Mutating an antibody Fv against an archease domain-containing protein

Our target is an archease domain-containing protein from Acidobacteriota: MDFEEIEHTADWAFRVRGRSLAKLLENAAHAMAALDGLGSAGKSSVMRETEVEGVDRETLLVNWLNEILYLEQTHREVYDRFHILEVSDTHLRAQFYGCTSGDRVTHIKAATFHNLQIEQTPEGFEATVVLDV

We start from this antibody Fv, with each chain numbered sequentially: VH: QVQLVQSGAEVKKPGASVKVSCKASGYTFTTYAINWMRQAPGQGLEWMGWIDPLNGQAKYADKFQGRVTFTLDTSISTAYMELSRLRSDDTAVYYCAREIDGEPGFLYWGQGTLVTVSS VL: DVVMTQSPLSLPVTLGQPASISCRSSQSLLYLGFDYLLHWYLQKPGQSPQLLIYKASNRASGVPDRFSGSGSGTDFTLKISRVEAEDVGVYYCMQDLNLPDTFGQGTKLEIK

Computed backbone of the complex, before any changes:
Amino acid sequence: MDFEEIEHTADWAFRVRGRSLAKLLENAAHAMAALDGLGSAGKSSVMRETEVEGVDRETLLVNWLNEILYLEQTHREVYDRFHILEVSDTHLRAQFYGCTSGDRVTHIKAATFHNLQIEQTPEGFEATVVLDV
Amino acid sequence: QVQLVQSGAEVKKPGASVKVSCKASGYTFTTYAINWMRQAPGQGLEWMGWIDPLNGQAKYADKFQGRVTFTLDTSISTAYMELSRLRSDDTAVYYCAREIDGEPGFLYWGQGTLVTVSS
Amino acid sequence: DVVMTQSPLSLPVTLGQPASISCRSSQSLLYLGFDYLLHWYLQKPGQSPQLLIYKASNRASGVPDRFSGSGSGTDFTLKISRVEAEDVGVYYCMQDLNLPDTFGQGTKLEIK
Repeated sequence: MDFEEIEHTADWAFRVRGRSLAKLLENAAHAMAALDGLGSAGKSSVMRETEVEGVDRETLLVNWLNEILYLEQTHREVYDRFHILEVSDTHLRAQFYGCTSGDRVTHIKAATFHNLQIEQTPEGFEATVVLDV
Repeated sequence: QVQLVQSGAEVKKPGASVKVSCKASGYTFTTYAINWMRQAPGQGLEWMGWIDPLNGQAKYADKFQGRVTFTLDTSISTAYMELSRLRSDDTAVYYCAREIDGEPGFLYWGQGTLVTVSS
Repeated sequence: DVVMTQSPLSLPVTLGQPASISCRSSQSLLYLGFDYLLHWYLQKPGQSPQLLIYKASNRASGVPDRFSGSGSGTDFTLKISRVEAEDVGVYYCMQDLNLPDTFGQGTKLEIK
């Protein structure tokens, strides 16, 4: 046999910062949307509101990103603006905006817990998120 | 209708301290950081630092480290900036500001507080 | 610190004519490979600064469409397609990618 099975999907990762937990969460959603590349060109025809729970900040972040992915798949939509209305270490309420996705399909399966820590640094909150694609 | 309302003008002598208040309304106070800037007469804007009302974490620009303190009273949605050991070159208008929901950039500004330091 | 350099520092303009203000940063303002963390403010006489443009090219809510921003990397431009009397004031660029946040020195726009 002259070939081997080649791992053809690499995980994507991004690093985000925020001066507050809300900003970290908003920036993480923006980064995921930008890596996915399916954006709405800045005009919105859809708005959604959701609440997300987590047992800690890291779980909250992962659950937030996965809720976005779930809603995009369920409604066949793409979101690219995200507003955190309320946040604690274990809860958020958010509004987000986008448009119908048409035939466009995300490559992102999920946000993961892989090596995830939300750190408090002199510059605020920081995290590196690994996406399963 | 996010609004930031600051305390009134103050006149201080060199060596004194001043405490400026910034009362927020129209949003959940603990969601976003409060940033502080100042502007000396006839000069540009200078960033002093921020405080996160959720956890009390503060960052100070190096120039002000050791002289400025940011504090909070979350029960009245109010942030405070205290500047100590005042000098004549601390004469400025002091501003609090908050970023856009979901985006960077300071969209919401207080009206400014003039602090005059003279002997 | 990131140095923000504006030009011109004084900009006299005839009503109804275009205006252009340049801002150069001492290092790239690129964030996450796609955003530029460069913002423009107008401070009208006796007022607090007001946000005009965020992330180089996005108009803040309520800002007239005669204002536009462009640029990338270290070079950014604010344009006013037709200057009106209410546009008089000092324009500042600001970066918030690297602490401390830093402002340009300001460009005073006046009607001549």

Every structure and binding outcome here is a prediction, with no experimental measurement behind it.

1. Carrying heavy E103→D + light L32→T, the modelled complex appears far less stable than the starting one. Heavy D103 keeps the backbone hydrogen bond to target K23. On the light chain, L32 rests against target V16 and A31, whereas threonine lies against target F3, and neighbouring light Y31 loses its hydrogen bond to the backbone of target R17. The light-chain mutation looks the likelier cause, though this pair cannot settle that. The starting design remains the current lead.

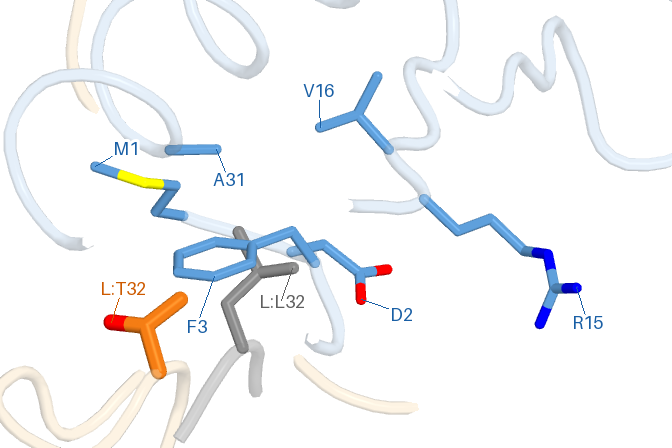
Light L32→T is shown near target F3, V16 and A31, with the old side chain gray, the new one orange and the target's residues blue. Dashes in these pictures mark polar contacts in a single prediction; the text follows the consensus of the predictions, so the two can differ.

2. With heavy G102→V + P104→L, the antibody is predicted to be a weaker binder than the current lead. The backbone of heavy G102 hydrogen-bonds to target E26 and H30, and valine trades those bonds for contact with target H83. Heavy position 104 only grazes target K23 either way. Elsewhere, heavy Y32 gains contact with target A22, and heavy E99 loses its salt bridge to target K23. Glycine may allow a loop shape that valine resists, but removing proline could also matter.

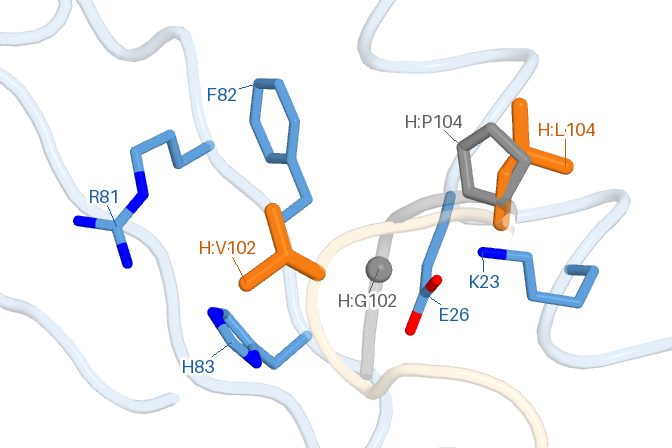
Heavy G102→V + P104→L are shown with target K23, E26 and H83.

3. After heavy D52→A + G102→S, predicted binding is sharply reduced. In the current lead, heavy D52 sits against target S20, while heavy G102 makes its backbone bonds. The variant cannot be placed reliably on the target, so we have no new contacts to read and cannot divide the blame.

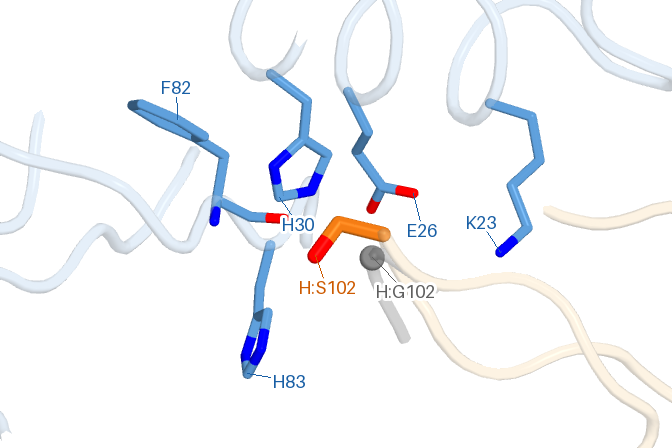
Heavy G102→S is shown with the variant laid onto the earlier design's pose, near target E26, H30 and H83.

4. In the light L32→T variant, computed recognition of the target is far poorer than in the current lead. No dependable binding arrangement emerges, but this time the mutation stands alone. Threonine is shorter and more polar than leucine, and probably a poor substitute against the hydrophobic surface of target V16 and A31.

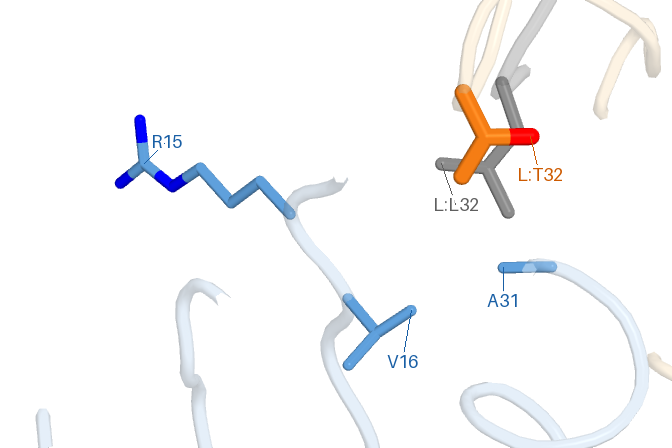
Light L32→T is shown beside target R15, V16 and A31.

5. The outcome of heavy I100→R + E103→D is a predicted gain in binding. Both CDR-H3 positions hydrogen-bond to target K23 through their backbones, before and after, which may be why their side chains can vary. Heavy Y32 gains contact with target A22, and heavy E99 loses its salt bridge to target K23. Those same shifts occur in variant 2, so they do not explain the gain. We carry both mutations forward in the current lead.

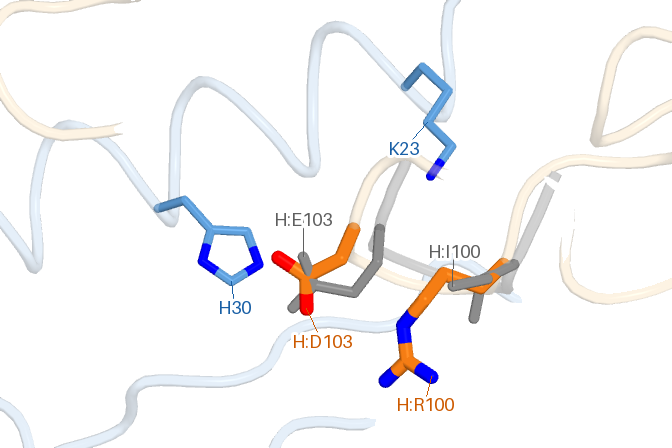
Heavy I100→R + E103→D are shown with target K23 and H30.

6. On this new background, the light L32→T substitution reduces predicted affinity. Leucine nestles against target V16 and A31, while threonine only brushes target R15 and V16. Seeing a loss on both backgrounds supports the idea that this part of CDR-L1 needs hydrophobic reach. We keep leucine.

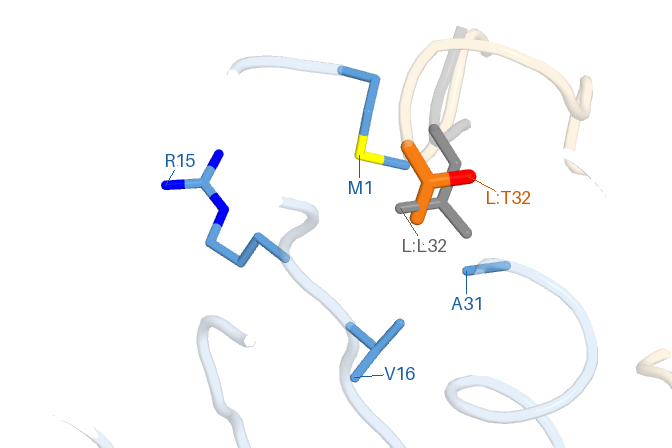
Light L32→T is shown among target M1, R15, V16 and A31.

7. Carrying heavy T31→H + G102→Q, the modelled complex appears much less stable than the current lead. Heavy T31, in CDR-H1, bonds through its backbone to target S20, lies against target I84 and hydrogen-bonds to the backbone of target L85. Heavy G102 bonds to target E26. Both replacements are larger and could crowd these sites, but the variant's placement is too uncertain to tell.

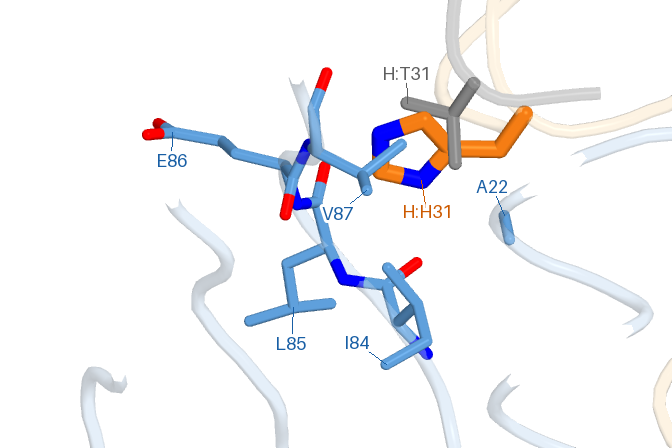
Heavy T31→H is shown near target A22, I84 and L85.

8. With heavy T31→D + light F34→Y, the antibody is expected to be a far weaker binder than the current lead. Aspartate introduces a charge where threonine meets target I84 and L85. Tyrosine adds a hydroxyl to a ring that rests on target A31 and A34. Burying either polar group could be costly, although there is no trustworthy model of the complex to check this against.

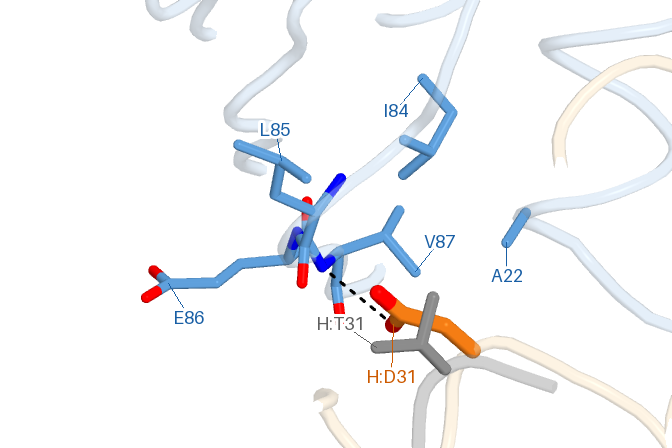
Heavy T31→D is shown with target I84, L85 and E86.

9. After heavy N55→S, predicted binding improves. This CDR-H2 position lies at the edge of the interface, where asparagine and serine alike only skim target Q120 and F125. A shorter side chain may be easier to accommodate, but the contacts offer no clear explanation. Serine joins the current lead.

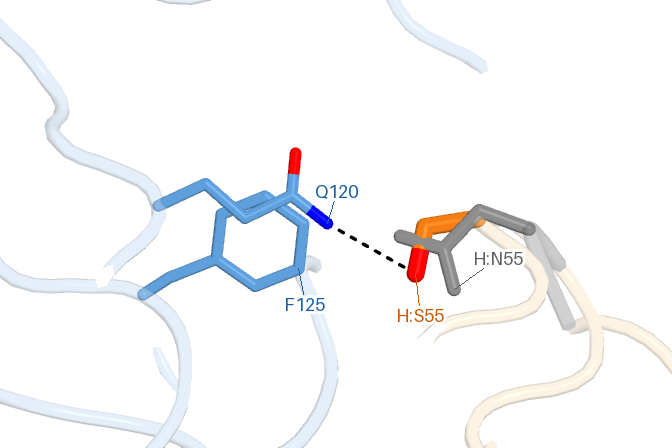
Heavy N55→S is shown beside target Q120 and F125.

10. In the light L97→F variant, computed recognition is about equal to that of the current lead. Leucine, in CDR-L3, touches target M1, while phenylalanine instead makes a backbone hydrogen bond to target R17. The exchange may simply balance out, and we keep leucine.

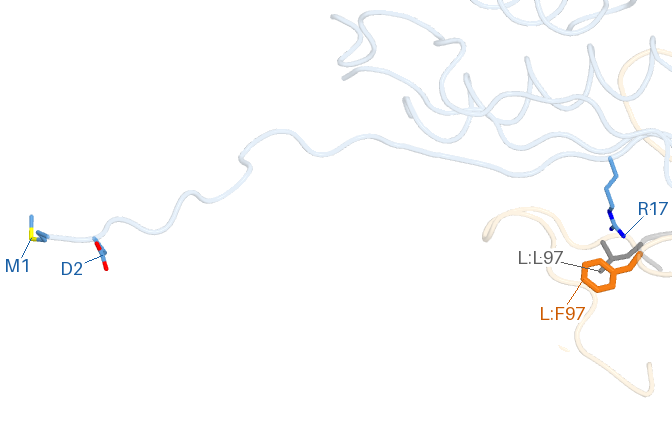
Light L97→F is shown with target M1, D2 and R17.

11. The outcome of heavy A33→E is a predicted loss of binding. Alanine scarcely reaches target R19 and S20, whereas glutamate lies against the first and hydrogen-bonds to the second. Heavy E99 also regains its salt bridge to target K23. However, heavy T31 loses its backbone bond to target S20. That loss, or the cost of burying a charge, may outweigh the added contacts.

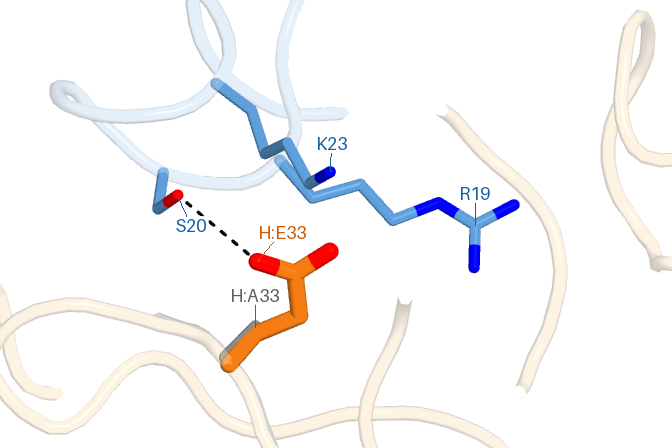
Heavy A33→E is shown near target R19, S20 and K23.

12. The heavy Q57→N + light L32→G substitutions reduce predicted affinity. Heavy Q57 hydrogen-bonds to target Q120 and the backbone of target T121, and the shorter asparagine keeps only the first bond. Light L32, which in the current lead touches target F3, H30 and A31, gives way to a glycine with no lasting contact. Light Y31 gains contact with target R17, but light D35 loses its hydrogen bond to target H30. Lost reach on either chain could account for the result.

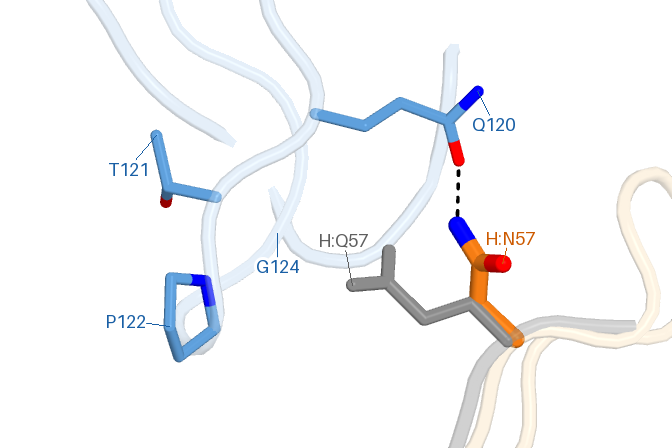
Heavy Q57→N is shown with target Q120 and T121.

13. Carrying heavy T31→M, the modelled complex appears far less stable than the current lead. Methionine keeps the backbone bond to target S20 and spreads across target I84, L85 and E86, but the hydrogen bond to the L85 backbone disappears. Heavy Y32 also loses packing against target A22 and E26, as does heavy W50 against target E123. This lone mutation suggests that threonine's small size and hydroxyl both suit the site, consistent with the histidine and aspartate variants.

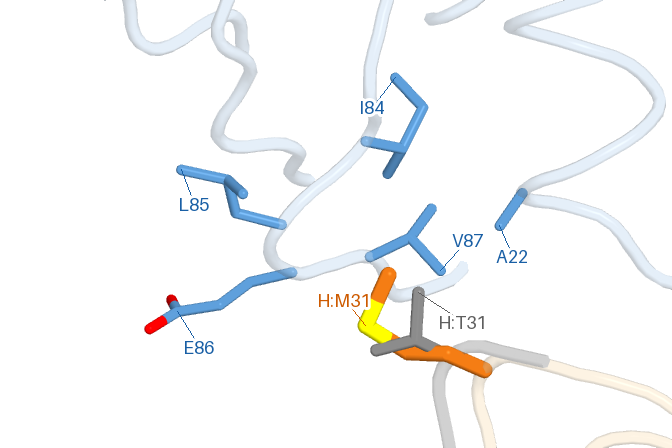
Heavy T31→M is shown alongside target I84, L85 and E86.

14. With heavy Q57→R + G102→F, the antibody is predicted to be a much weaker binder than the current lead. Arginine preserves the hydrogen bonds to target Q120 and T121 and adds packing against Q120. Phenylalanine gives up glycine's backbone bond to target E26 and lies across target R81, F82, H83 and Y97. Heavy Y32 gains a hydrogen bond to target H83 but loses contact with target A22. As with valine, side-chain contact seems a poor trade for the backbone bond, though arginine may contribute.

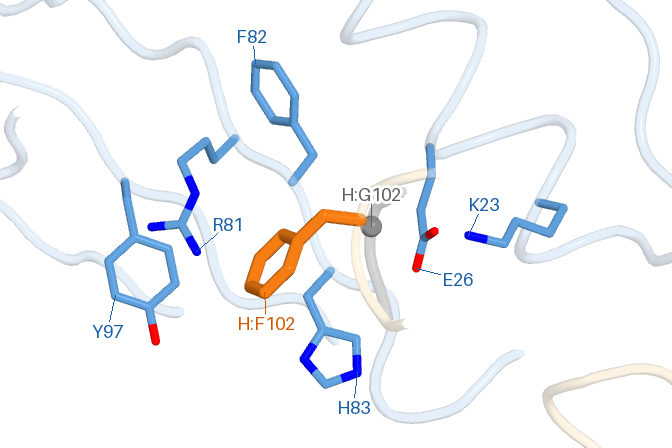
Heavy G102→F is shown among target E26, R81, F82, H83 and Y97.

15. After light K55→R, predicted binding is essentially unchanged. Lysine, in CDR-L2, hardly meets target H30, while arginine settles against it. The charge is conserved and the closer contact brings no evident benefit, so we keep lysine.

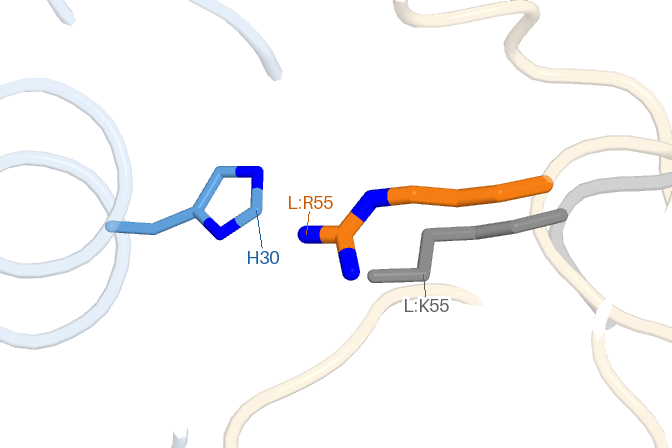
Light K55→R is shown beside target H30.

16. In the heavy S55→T + light L99→E variant, computed recognition is improved over the current lead. Where serine only skims target Q120 and F125, threonine, with its extra methyl group, rests on F125. Light E99 keeps leucine's contact with target E123 and adds a salt bridge to target R19, which heavy W47 now touches too. The new glutamate does sit close to the like charge of target E123, so the added interactions presumably outweigh some repulsion. We cannot credit either mutation alone, and both are kept.

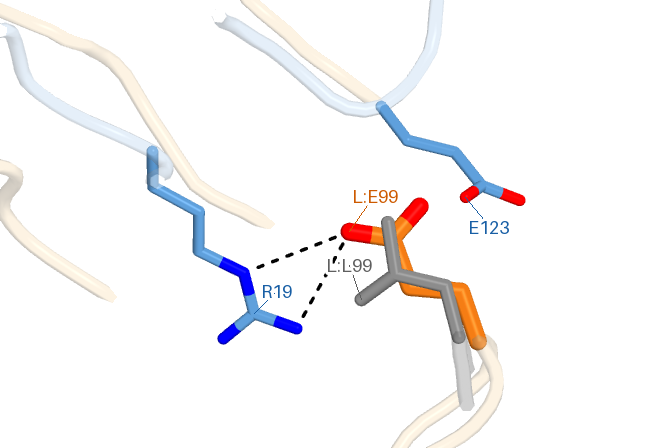
Light L99→E is shown with target R19 and E123.

The best design overall is variant 16, which carries heavy N55→T + I100→R + E103→D and light L99→E. It is predicted to bind far better than the starting antibody, with a confidently modelled interface.

Here is its sequence: VH: QVQLVQSGAEVKKPGASVKVSCKASGYTFTTYAINWMRQAPGQGLEWMGWIDPLTGQAKYADKFQGRVTFTLDTSISTAYMELSRLRSDDTAVYYCARERDGDPGFLYWGQGTLVTVSS VL: DVVMTQSPLSLPVTLGQPASISCRSSQSLLYLGFDYLLHWYLQKPGQSPQLLIYKASNRASGVPDRFSGSGSGTDFTLKISRVEAEDVGVYYCMQDLNEPDTFGQGTKLEIK

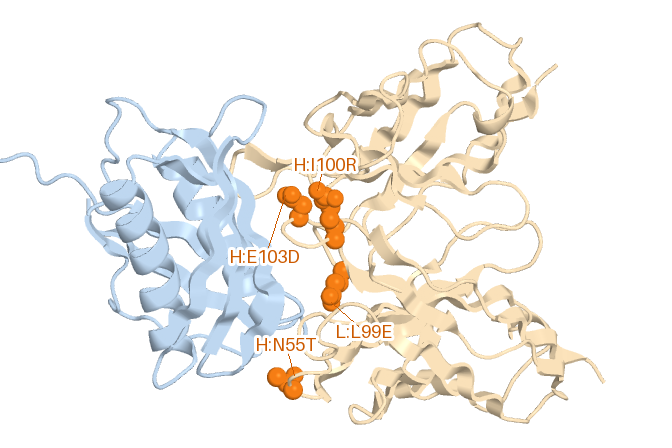
The whole final complex is shown with the target pale blue, the binder pale orange and the side chains that differ from the start as orange spheres.

So what does this target want? The predictions favor acidic and aromatic partners around target R19: salt bridges from light E99 and D101 and packing from heavy W47 and W50, supported by a hydrogen bond from heavy N35. Around target S20, E26, I84 and L85, they favor a small hydroxyl-bearing residue at heavy 31, beside the ring and hydroxyl of heavy Y32. Target K23 and E26 are held by the CDR-H3 backbone, where heavy R100 and D103 are favored as a pair. Glycine looks safest at heavy 102, although it is only ever replaced alongside another mutation.

Toward the edges, the predictions favor serine or threonine at heavy 55, enough length at heavy 57 to reach target T121, and nonpolar side chains at light 32 and 34. Leucine is the preferred residue at light 32, even though it is not among the final model's main contacts. They argue against small or polar replacements there, bulk or charge at heavy 31, and glutamate at heavy 33. Above all, they discourage gaining side-chain contacts at the expense of hydrogen bonds that involve the backbone.